# Designing a minibinder against a bacterial 3-demethylubiquinone-9 3-methyltransferase

An exposed β-strand poses a double chemical problem for a binder. Its backbone is polar and needs well-aligned hydrogen-bond partners in place of water, while the nonpolar side chains around it need a cover of matching shape. The site on this bacterial 3-demethylubiquinone-9 3-methyltransferase combined such a strand with a patch of aromatic rings and, at the margins, acidic side chains.

Target sequence: MLTVEFTVLGISCLGLNGGPAFQPSEAFSFQVATEDQAETDRYWNAIVGNGGQESACGWCKDRWGVSWQITPIALTRAYTSPDRAAASRAFQAMMTMKKIDVAAIEAAVRGVG

Starting minibinder, 69 residues: MEITIEVEDERIEGIDYYFIAVTLEDDKGHKLTALLYIEKWRVKSRRALERTVEDIVELSLEHFEWFFN

A model of the two together, with the target as the first chain:
Amino acid sequence: MLTVEFTVLGISCLGLNGGPAFQPSEAFSFQVATEDQAETDRYWNAIVGNGGQESACGWCKDRWGVSWQITPIALTRAYTSPDRAAASRAFQAMMTMKKIDVAAIEAAVRGVG
Amino acid sequence: MEITIEVEDERIEGIDYYFIAVTLEDDKGHKLTALLYIEKWRVKSRRALERTVEDIVELSLEHFEWFFN
Repeated sequence: MLTVEFTVLGISCLGLNGGPAFQPSEAFSFQVATEDQAETDRYWNAIVGNGGQESACGWCKDRWGVSWQITPIALTRAYTSPDRAAASRAFQAMMTMKKIDVAAIEAAVRGVG
Repeated sequence: MEITIEVEDERIEGIDYYFIAVTLEDDKGHKLTALLYIEKWRVKSRRALERTVEDIVELSLEHFEWFFN
């Protein structure tokens, strides 16, 4: 997985969820990759359930206001897929989510959505 | 613990940034990436850039410990 691809996804989601007005000086975040829905749920709840706030497209903020993206590998695989139509469907599905629903991403990739 | 640091020049909507990515991975497969975009004009020397990277690494190590342990 290329650093550039993470950056593009992170930038898009920050703009979409109306994260802090783009400060003229900086934008800081953490990203964590997850293997499956169970790990995604656990990490999401560790942040949101401990004084954090949920947001869109796999983004949330911790209790200190720091942005986190919890990114299941299924989402990363979808957006890097050579099947660009499947990638587009997965991105459209992601735009309707807060915490990423792995089954929904996988269904969107297959065209069952 | 493996630490990977990437510093790149980025231009977004006509503004020049440093993009800094710090990735931490332990031997259990836990992986955390810290990402910072900072306007180049705010980082006034190579030494300031090095300090910014060091601060991100330190913050990332603290959050890694908090989040995974």

All the structures described here were predicted by computer, and the effects of mutations were calculated at the modelled interface rather than measured.

In the starting model, the binder's third strand ran alongside the target strand, with binder T33, L35, Y37 and E39 making backbone hydrogen bonds to target Q31, S29, A27 and S25, respectively. Binder L32, A34 and L36 faced the patch formed by target F28, F30 and W68. The binder's helix lay over the same patch through I56, L59 and H63, and its far end, W66, F67 and F68, extended toward target Y43, I47 and W64.

A script chose the mutations. Each candidate was made from, and compared with, the best design up to that point, called the parent.

Candidate 1. I38T and E39D in the third strand, with F68L at the end of the helix, were predicted to weaken binding. Binder I38 had rested against target E26 and binder F68 against target Y43, and both smaller replacements only grazed those partners. D39 kept the backbone hydrogen bond to target S25. Elsewhere, binder F19 lost target T7, and binder Y37 lost target T7 and I11. The cost probably lay in generally thinner packing, though it could not be assigned to one mutation.

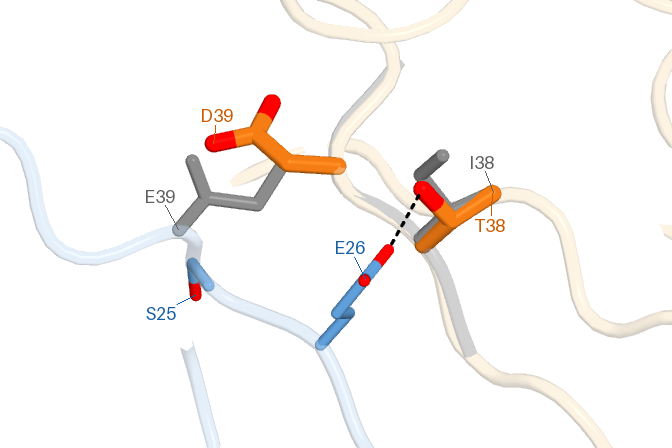
E39D and I38T near target S25 and E26, with the old binder laid onto the new pose; old side chains are gray, new ones orange and target residues blue. Here and below, any dashes link polar atoms that lie close in one sampled model; the text counts only contacts that most of the models share.

Candidate 2. The combination of Y17R in the second strand, L32V in the third and H63L in the helix was predicted to weaken binding greatly. No reliable bound arrangement emerged, so only the parent's contacts could be read. There, binder Y17 had no stable partner, while L32 and H63 both lay against target F30 and W68. Trimming both may have uncovered those rings, although the new arginine could also have contributed.

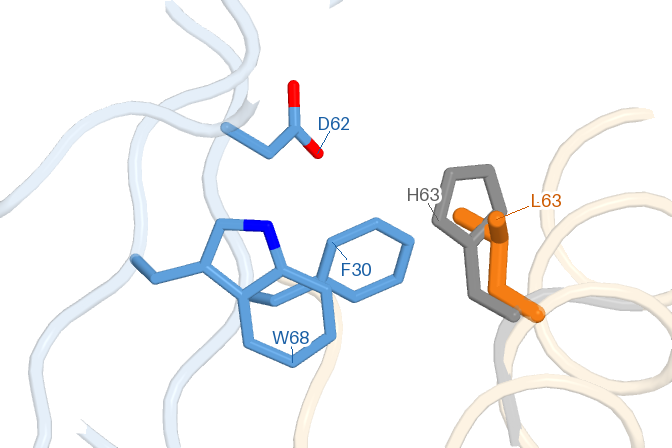
H63L beside target F30, D62 and W68, with the candidate laid onto the parent's pose.

Candidate 3. Y37M in the third strand and W66M in the helix weakened predicted binding. M37 preserved the backbone hydrogen bond to target A27 and the contact with target I11, but no longer reached target T7. Binder W66 had leaned on target W64 and W68, whereas M66 made no lasting contact. Methionine is hydrophobic, but its thin, flexible chain was probably a poor substitute for a broad ring at one or both sites.

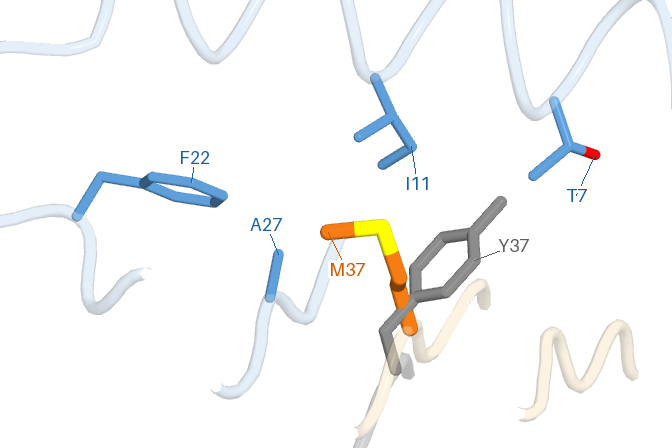
Y37M with target T7, I11, F22 and A27.

Candidate 4. The helix mutations L59Y, S60M and F67I left predicted binding about the same, and the parent was retained. Y59 added target F30 to the existing contact with target F28, and M60 settled against that same F30, which serine had only brushed. I67 held target Y43, I47 and W68 but let go of target V32, which binder F68 picked up. Gains and losses may have cancelled, or each may have been small.

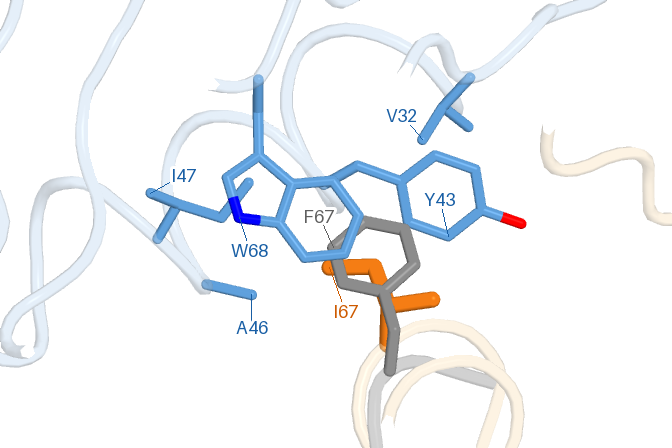
F67I among target V32, Y43, A46, I47 and W68.

Candidate 5. Y17F in the second strand and T33E in the third were predicted to strengthen binding, and both passed into the new parent. Binder F17 lay against target P24, where tyrosine had made no stable contact. Aromatic faces pair well with proline rings, and losing the hydroxyl may have eased the approach. E33 made the same backbone hydrogen bond to target Q31 as threonine had. The proline contact was the visible difference, but neither mutation was tested alone.

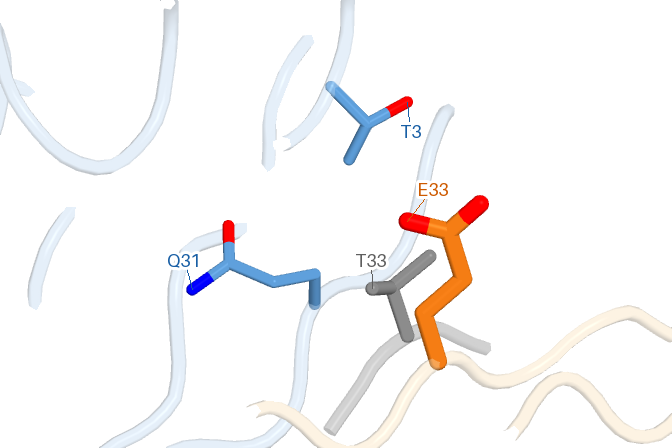
T33E with target T3 and Q31.

Candidate 6. On its own, I56F in the helix was predicted to weaken binding sharply. Both the old and new side chains touched target F28, but with phenylalanine present, binder A34 lost its own contact with that ring. The larger residue probably crowded a spot shared by the binder's helix and strand. A mutation can keep its own partner while disturbing a neighbour's.

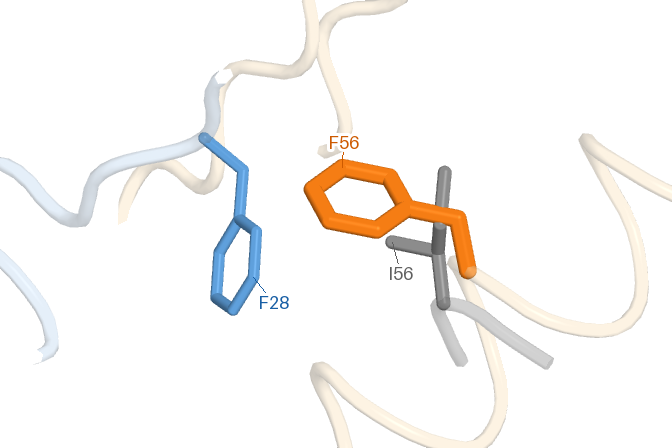
I56F next to target F28.

Candidate 7. Predicted binding weakened greatly with E39A in the third strand and W66E in the helix, and the binder could not be placed with confidence. In the parent, binder E39 lay against target P24 and S25, and binder W66 against target W64 and W68. Alanine removed most of one side chain, while glutamate put a charge where a large ring had met the target's tryptophans. Either could have undermined the interface.

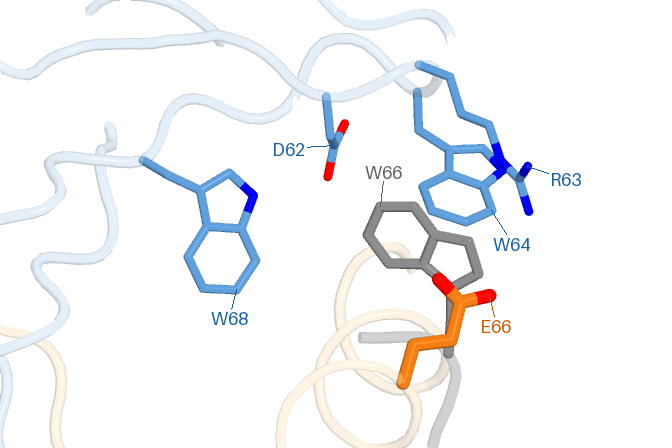
W66E with target D62, R63, W64 and W68.

Candidate 8. L36P in the third strand and F67D in the helix were predicted to weaken binding severely, leaving no trustworthy model of the complex. Binder L36 had covered target F28, and binder F67 had nestled among target V32, Y43, I47 and W68. General chemistry made both mutations suspect: proline lacks a backbone NH and tends to distort strands, and aspartate is costly to strip of water in nonpolar surroundings.

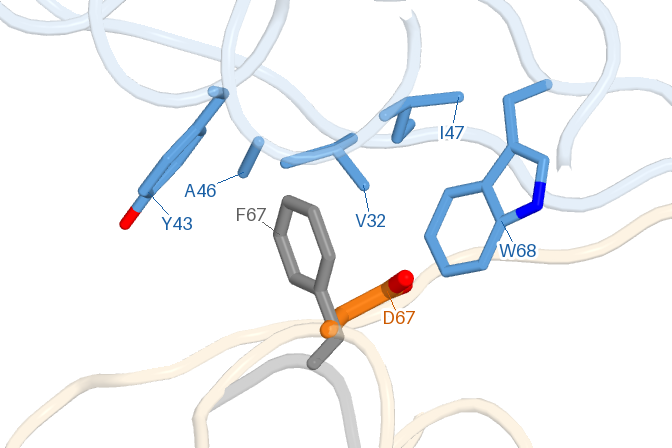
F67D among target V32, Y43, A46, I47 and W68, with the candidate laid onto the parent's pose.

Candidate 9. The single helix mutation H63Y was predicted to strengthen binding and was carried forward. Histidine had touched target F30 and W68. Tyrosine kept both, extended to target D62, W64 and V66, and formed a hydrogen bond with that aspartate. It seemed to suit a boundary between two kinds of surface, offering a ring to the aromatic patch and a polar tip to the acid at its rim.

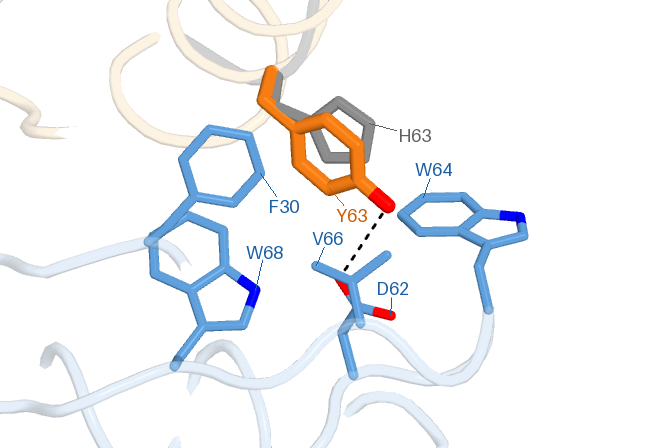
H63Y with target F30, D62, W64, V66 and W68.

Candidate 10. R42Y, in the loop after the third strand, and W66V in the helix brought a large predicted weakening of binding. Binder R42 had formed a salt bridge with target E26 in this parent, whereas Y42 hydrogen-bonded to the backbone of target L16. Binder position 66 traded target W64 for target L2, and binder Y37 lost target I11. The whole binder had shifted, so the new contacts probably reflected a less favorable placement.

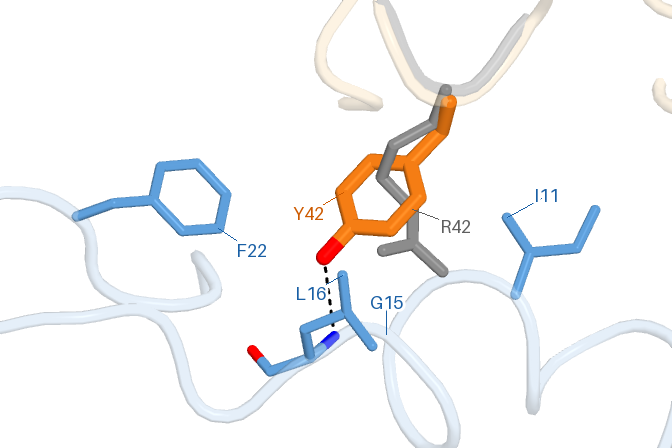
R42Y with target I11, G15, L16 and F22, the old binder laid onto the new pose.

Candidate 11. K31M and E39H in the third strand, together with I56Y in the helix, were predicted to weaken binding greatly. M31 lost lysine's faint contact with target V32. H39 hydrogen-bonded to target E26 but gave up the backbone pairing with target S25, and Y56 still touched target F28. Binder I12 and F17 gained contact with target P24, and binder R42 with target E26, while binder Y37 lost target T7. These contacts did not clearly explain so large a drop, although a ring at position 56 had already proved costly in candidate 6.

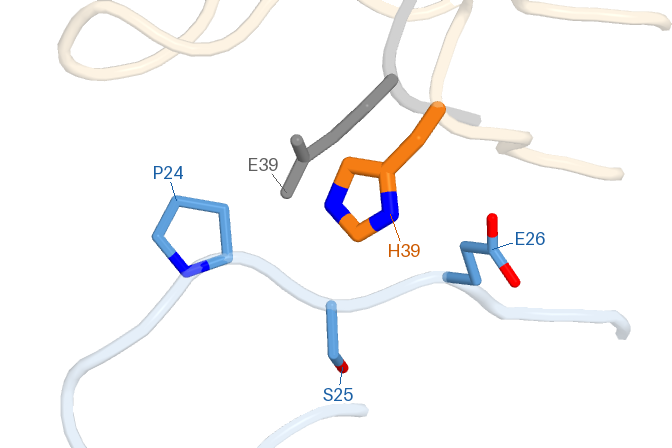
E39H with target P24, S25 and E26.

Candidate 12. With E33Y and E39H in the third strand and Y63L in the helix, binding was predicted to be far weaker, and no dependable complex emerged. Binder E33 and E39 had paired with the backbones of target Q31 and S25. Leucine could not reproduce the hydrogen bond from binder Y63 to target D62. Both L63 and H39 had appeared in earlier large losses, but always in company, so neither could be singled out.

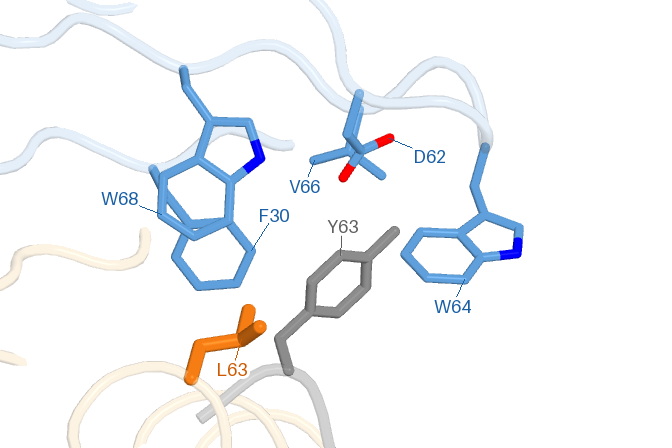
Y63L with target F30, D62, W64, V66 and W68.

Candidate 13. F67W, alone near the end of the helix, was predicted to weaken binding drastically. Phenylalanine had occupied the hollow lined by target V32, Y43, I47 and W68, and with tryptophan the binder found no convincing placement. Since isoleucine had been accommodated in candidate 4, the likeliest reading was that this hollow accepted nonpolar side chains only up to a certain size.

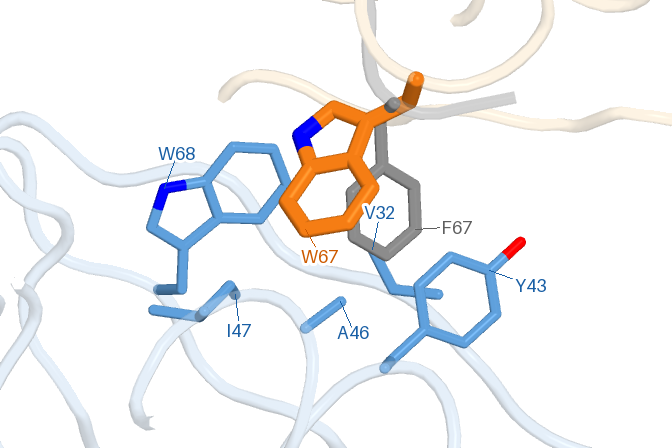
F67W among target V32, Y43, A46, I47 and W68.

Candidate 14. A large predicted weakening of binding followed the helix mutation W66K. Binder W66 had rested on target W64, and the lysine variant gave no reliable complex to inspect. This candidate isolated position 66, which had previously changed only alongside others. The result suggested that the broad tryptophan ring mattered, consistent with the losses in candidates carrying methionine, glutamate or valine there.

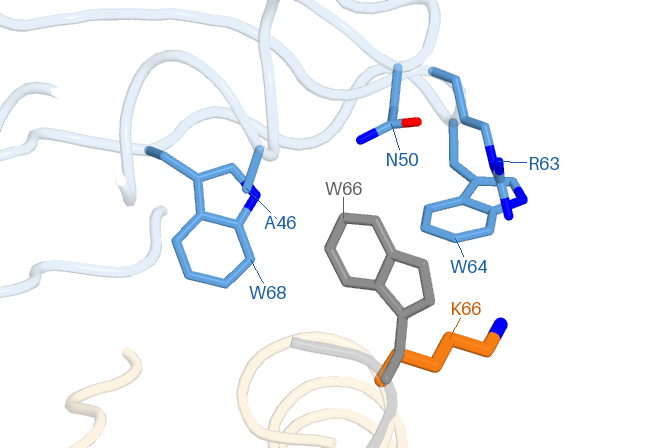
W66K with target A46, N50, R63, W64 and W68.

Candidate 15. F68Y at the end of the helix made no appreciable difference to predicted binding and was not kept. Phenylalanine had lain against target Y43, while tyrosine only skimmed target V32 and Y43. That a looser contact cost so little suggested that this position was more peripheral than its neighbours at 66 and 67.

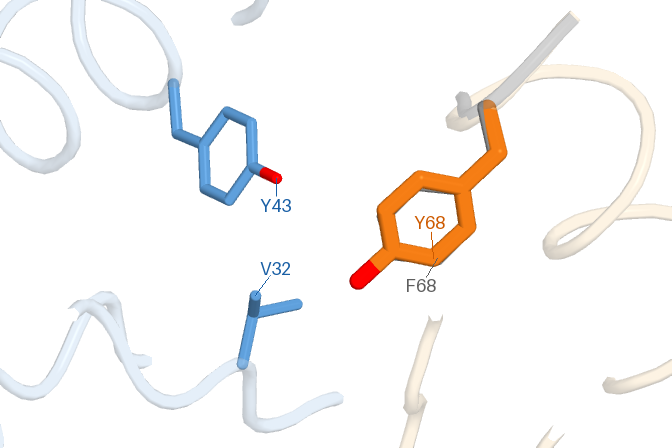
F68Y beside target V32 and Y43.

Candidate 16. E39N in the third strand, with Y63W and W66H in the helix, was predicted to weaken binding greatly, and the binder's position became uncertain. In the parent, binder E39 paired with target S25, binder Y63 hydrogen-bonded to target D62, and binder W66 touched target W64. Tryptophan at 63 added bulk and removed the hydroxyl, while histidine at 66 offered a smaller, more polar ring. Both were plausible causes, and a role for N39 could not be excluded.

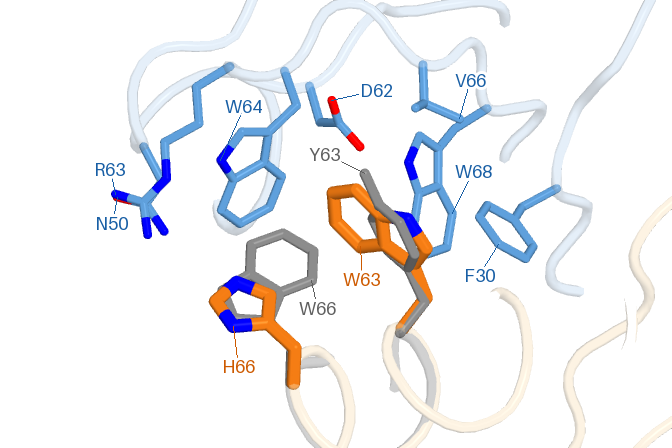
Y63W and W66H with target F30, N50, D62, R63, W64, V66 and W68, the candidate laid onto the parent's pose.

Candidate 17. A21S in the second strand, with T52I and Y63R in the helix, was predicted to strengthen binding, and all three entered the new parent. Binder positions 21 and 52 had no stable target contact before or after. Binder R63 lost target V66 but still lay along target F30, W64 and W68, and it replaced the hydrogen bond to target D62 with a salt bridge. Arginine can rest against aromatic rings while presenting a positive charge, which probably suited this boundary. Binder W66 also gained target I47 and D62, while binder Y37 lost target T7 and I11. This comparison alone could not divide the credit among the mutations.

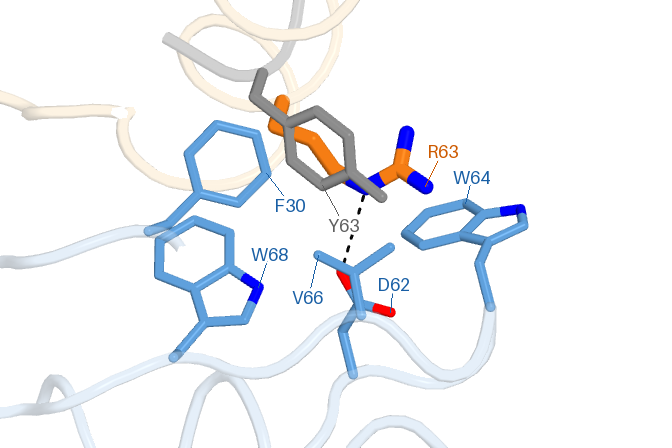
Y63R with target F30, D62, W64, V66 and W68.

Candidate 18. A34L and E39L in the third strand, plus I56K in the helix, weakened predicted binding by a wide margin. L34 still touched target F28 and F30, L39 kept the backbone pairing with target S25, and K56 stayed on target F28 while adding a salt bridge to target E26. The contacts therefore did not explain the loss. Crowding at position 34 or partial burial of the lysine's charge might have outweighed the new bridge.

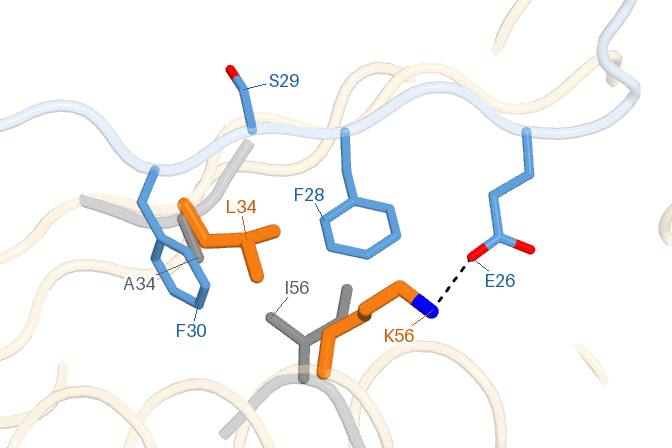
A34L and I56K with target E26, F28, S29 and F30.

Candidate 19. R63Y, which restored tyrosine in the helix while leaving binder S21 and I52 in place, was predicted to weaken binding. Tyrosine regained target V66 but made a hydrogen bond to target D62 in place of the salt bridge. Binder W66 lost target I47 and D62, and binder L35 lost its packing against target Q31. This single mutation showed that the predictions preferred arginine in this background, probably for its charge pairing and its effect on nearby packing.

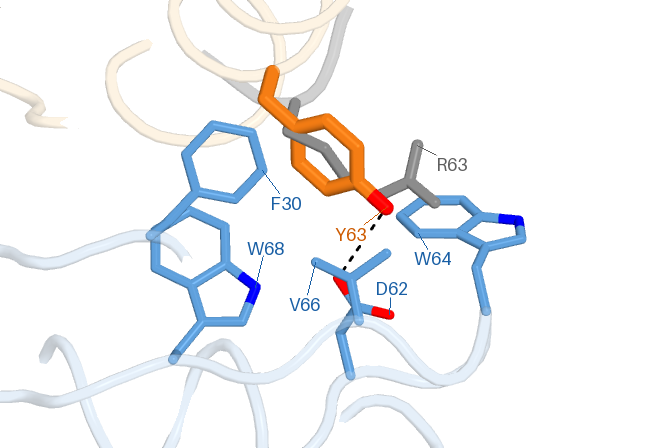
R63Y with target F30, D62, W64, V66 and W68.

The best design overall was candidate 17, which differed from the start by Y17F, A21S, T33E, T52I and H63R. It was predicted to bind far more strongly than the starting minibinder, and its interface was modelled with confidence.

Final sequence: MEITIEVEDERIEGIDFYFISVTLEDDKGHKLEALLYIEKWRVKSRRALERIVEDIVELSLERFEWFFN

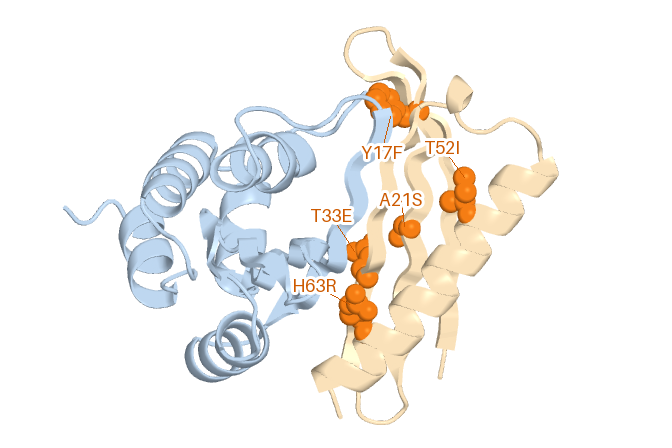
The whole final complex, with the target in pale blue, the binder in pale orange and the side chains that differ from the start as orange spheres.

Taken together, the predictions favored a binder that paired a strand with the target's backbone and covered the adjoining aromatic patch with side chains of closely matched size. Binder positions 33, 35, 37 and 39 carried the pairing to target Q31, S29, A27 and S25. Aliphatic binder residues L32, A34, L36, I56 and L59 formed a nonpolar cover over target F28, F30 and W68. Binder F17, against target P24, and E33 were favored as a pair, while the separate value of binder S21 and I52 remained unknown.

The clearest preferences lay along the binder's helix: isoleucine at 56 against target F28, arginine ahead of tyrosine and tyrosine ahead of histidine at 63 beside target D62, tryptophan at 66 against target W64, and phenylalanine at 67 in the hollow by target Y43 and I47. Position 68 accepted either phenylalanine or tyrosine. Single mutations argued against phenylalanine at 56, lysine at 66 and tryptophan at 67. Less directly, the combined mutations suggested avoiding proline in the pairing strand, leucine at 63, smaller side chains at 66, and charges at the nonpolar positions 56 and 67.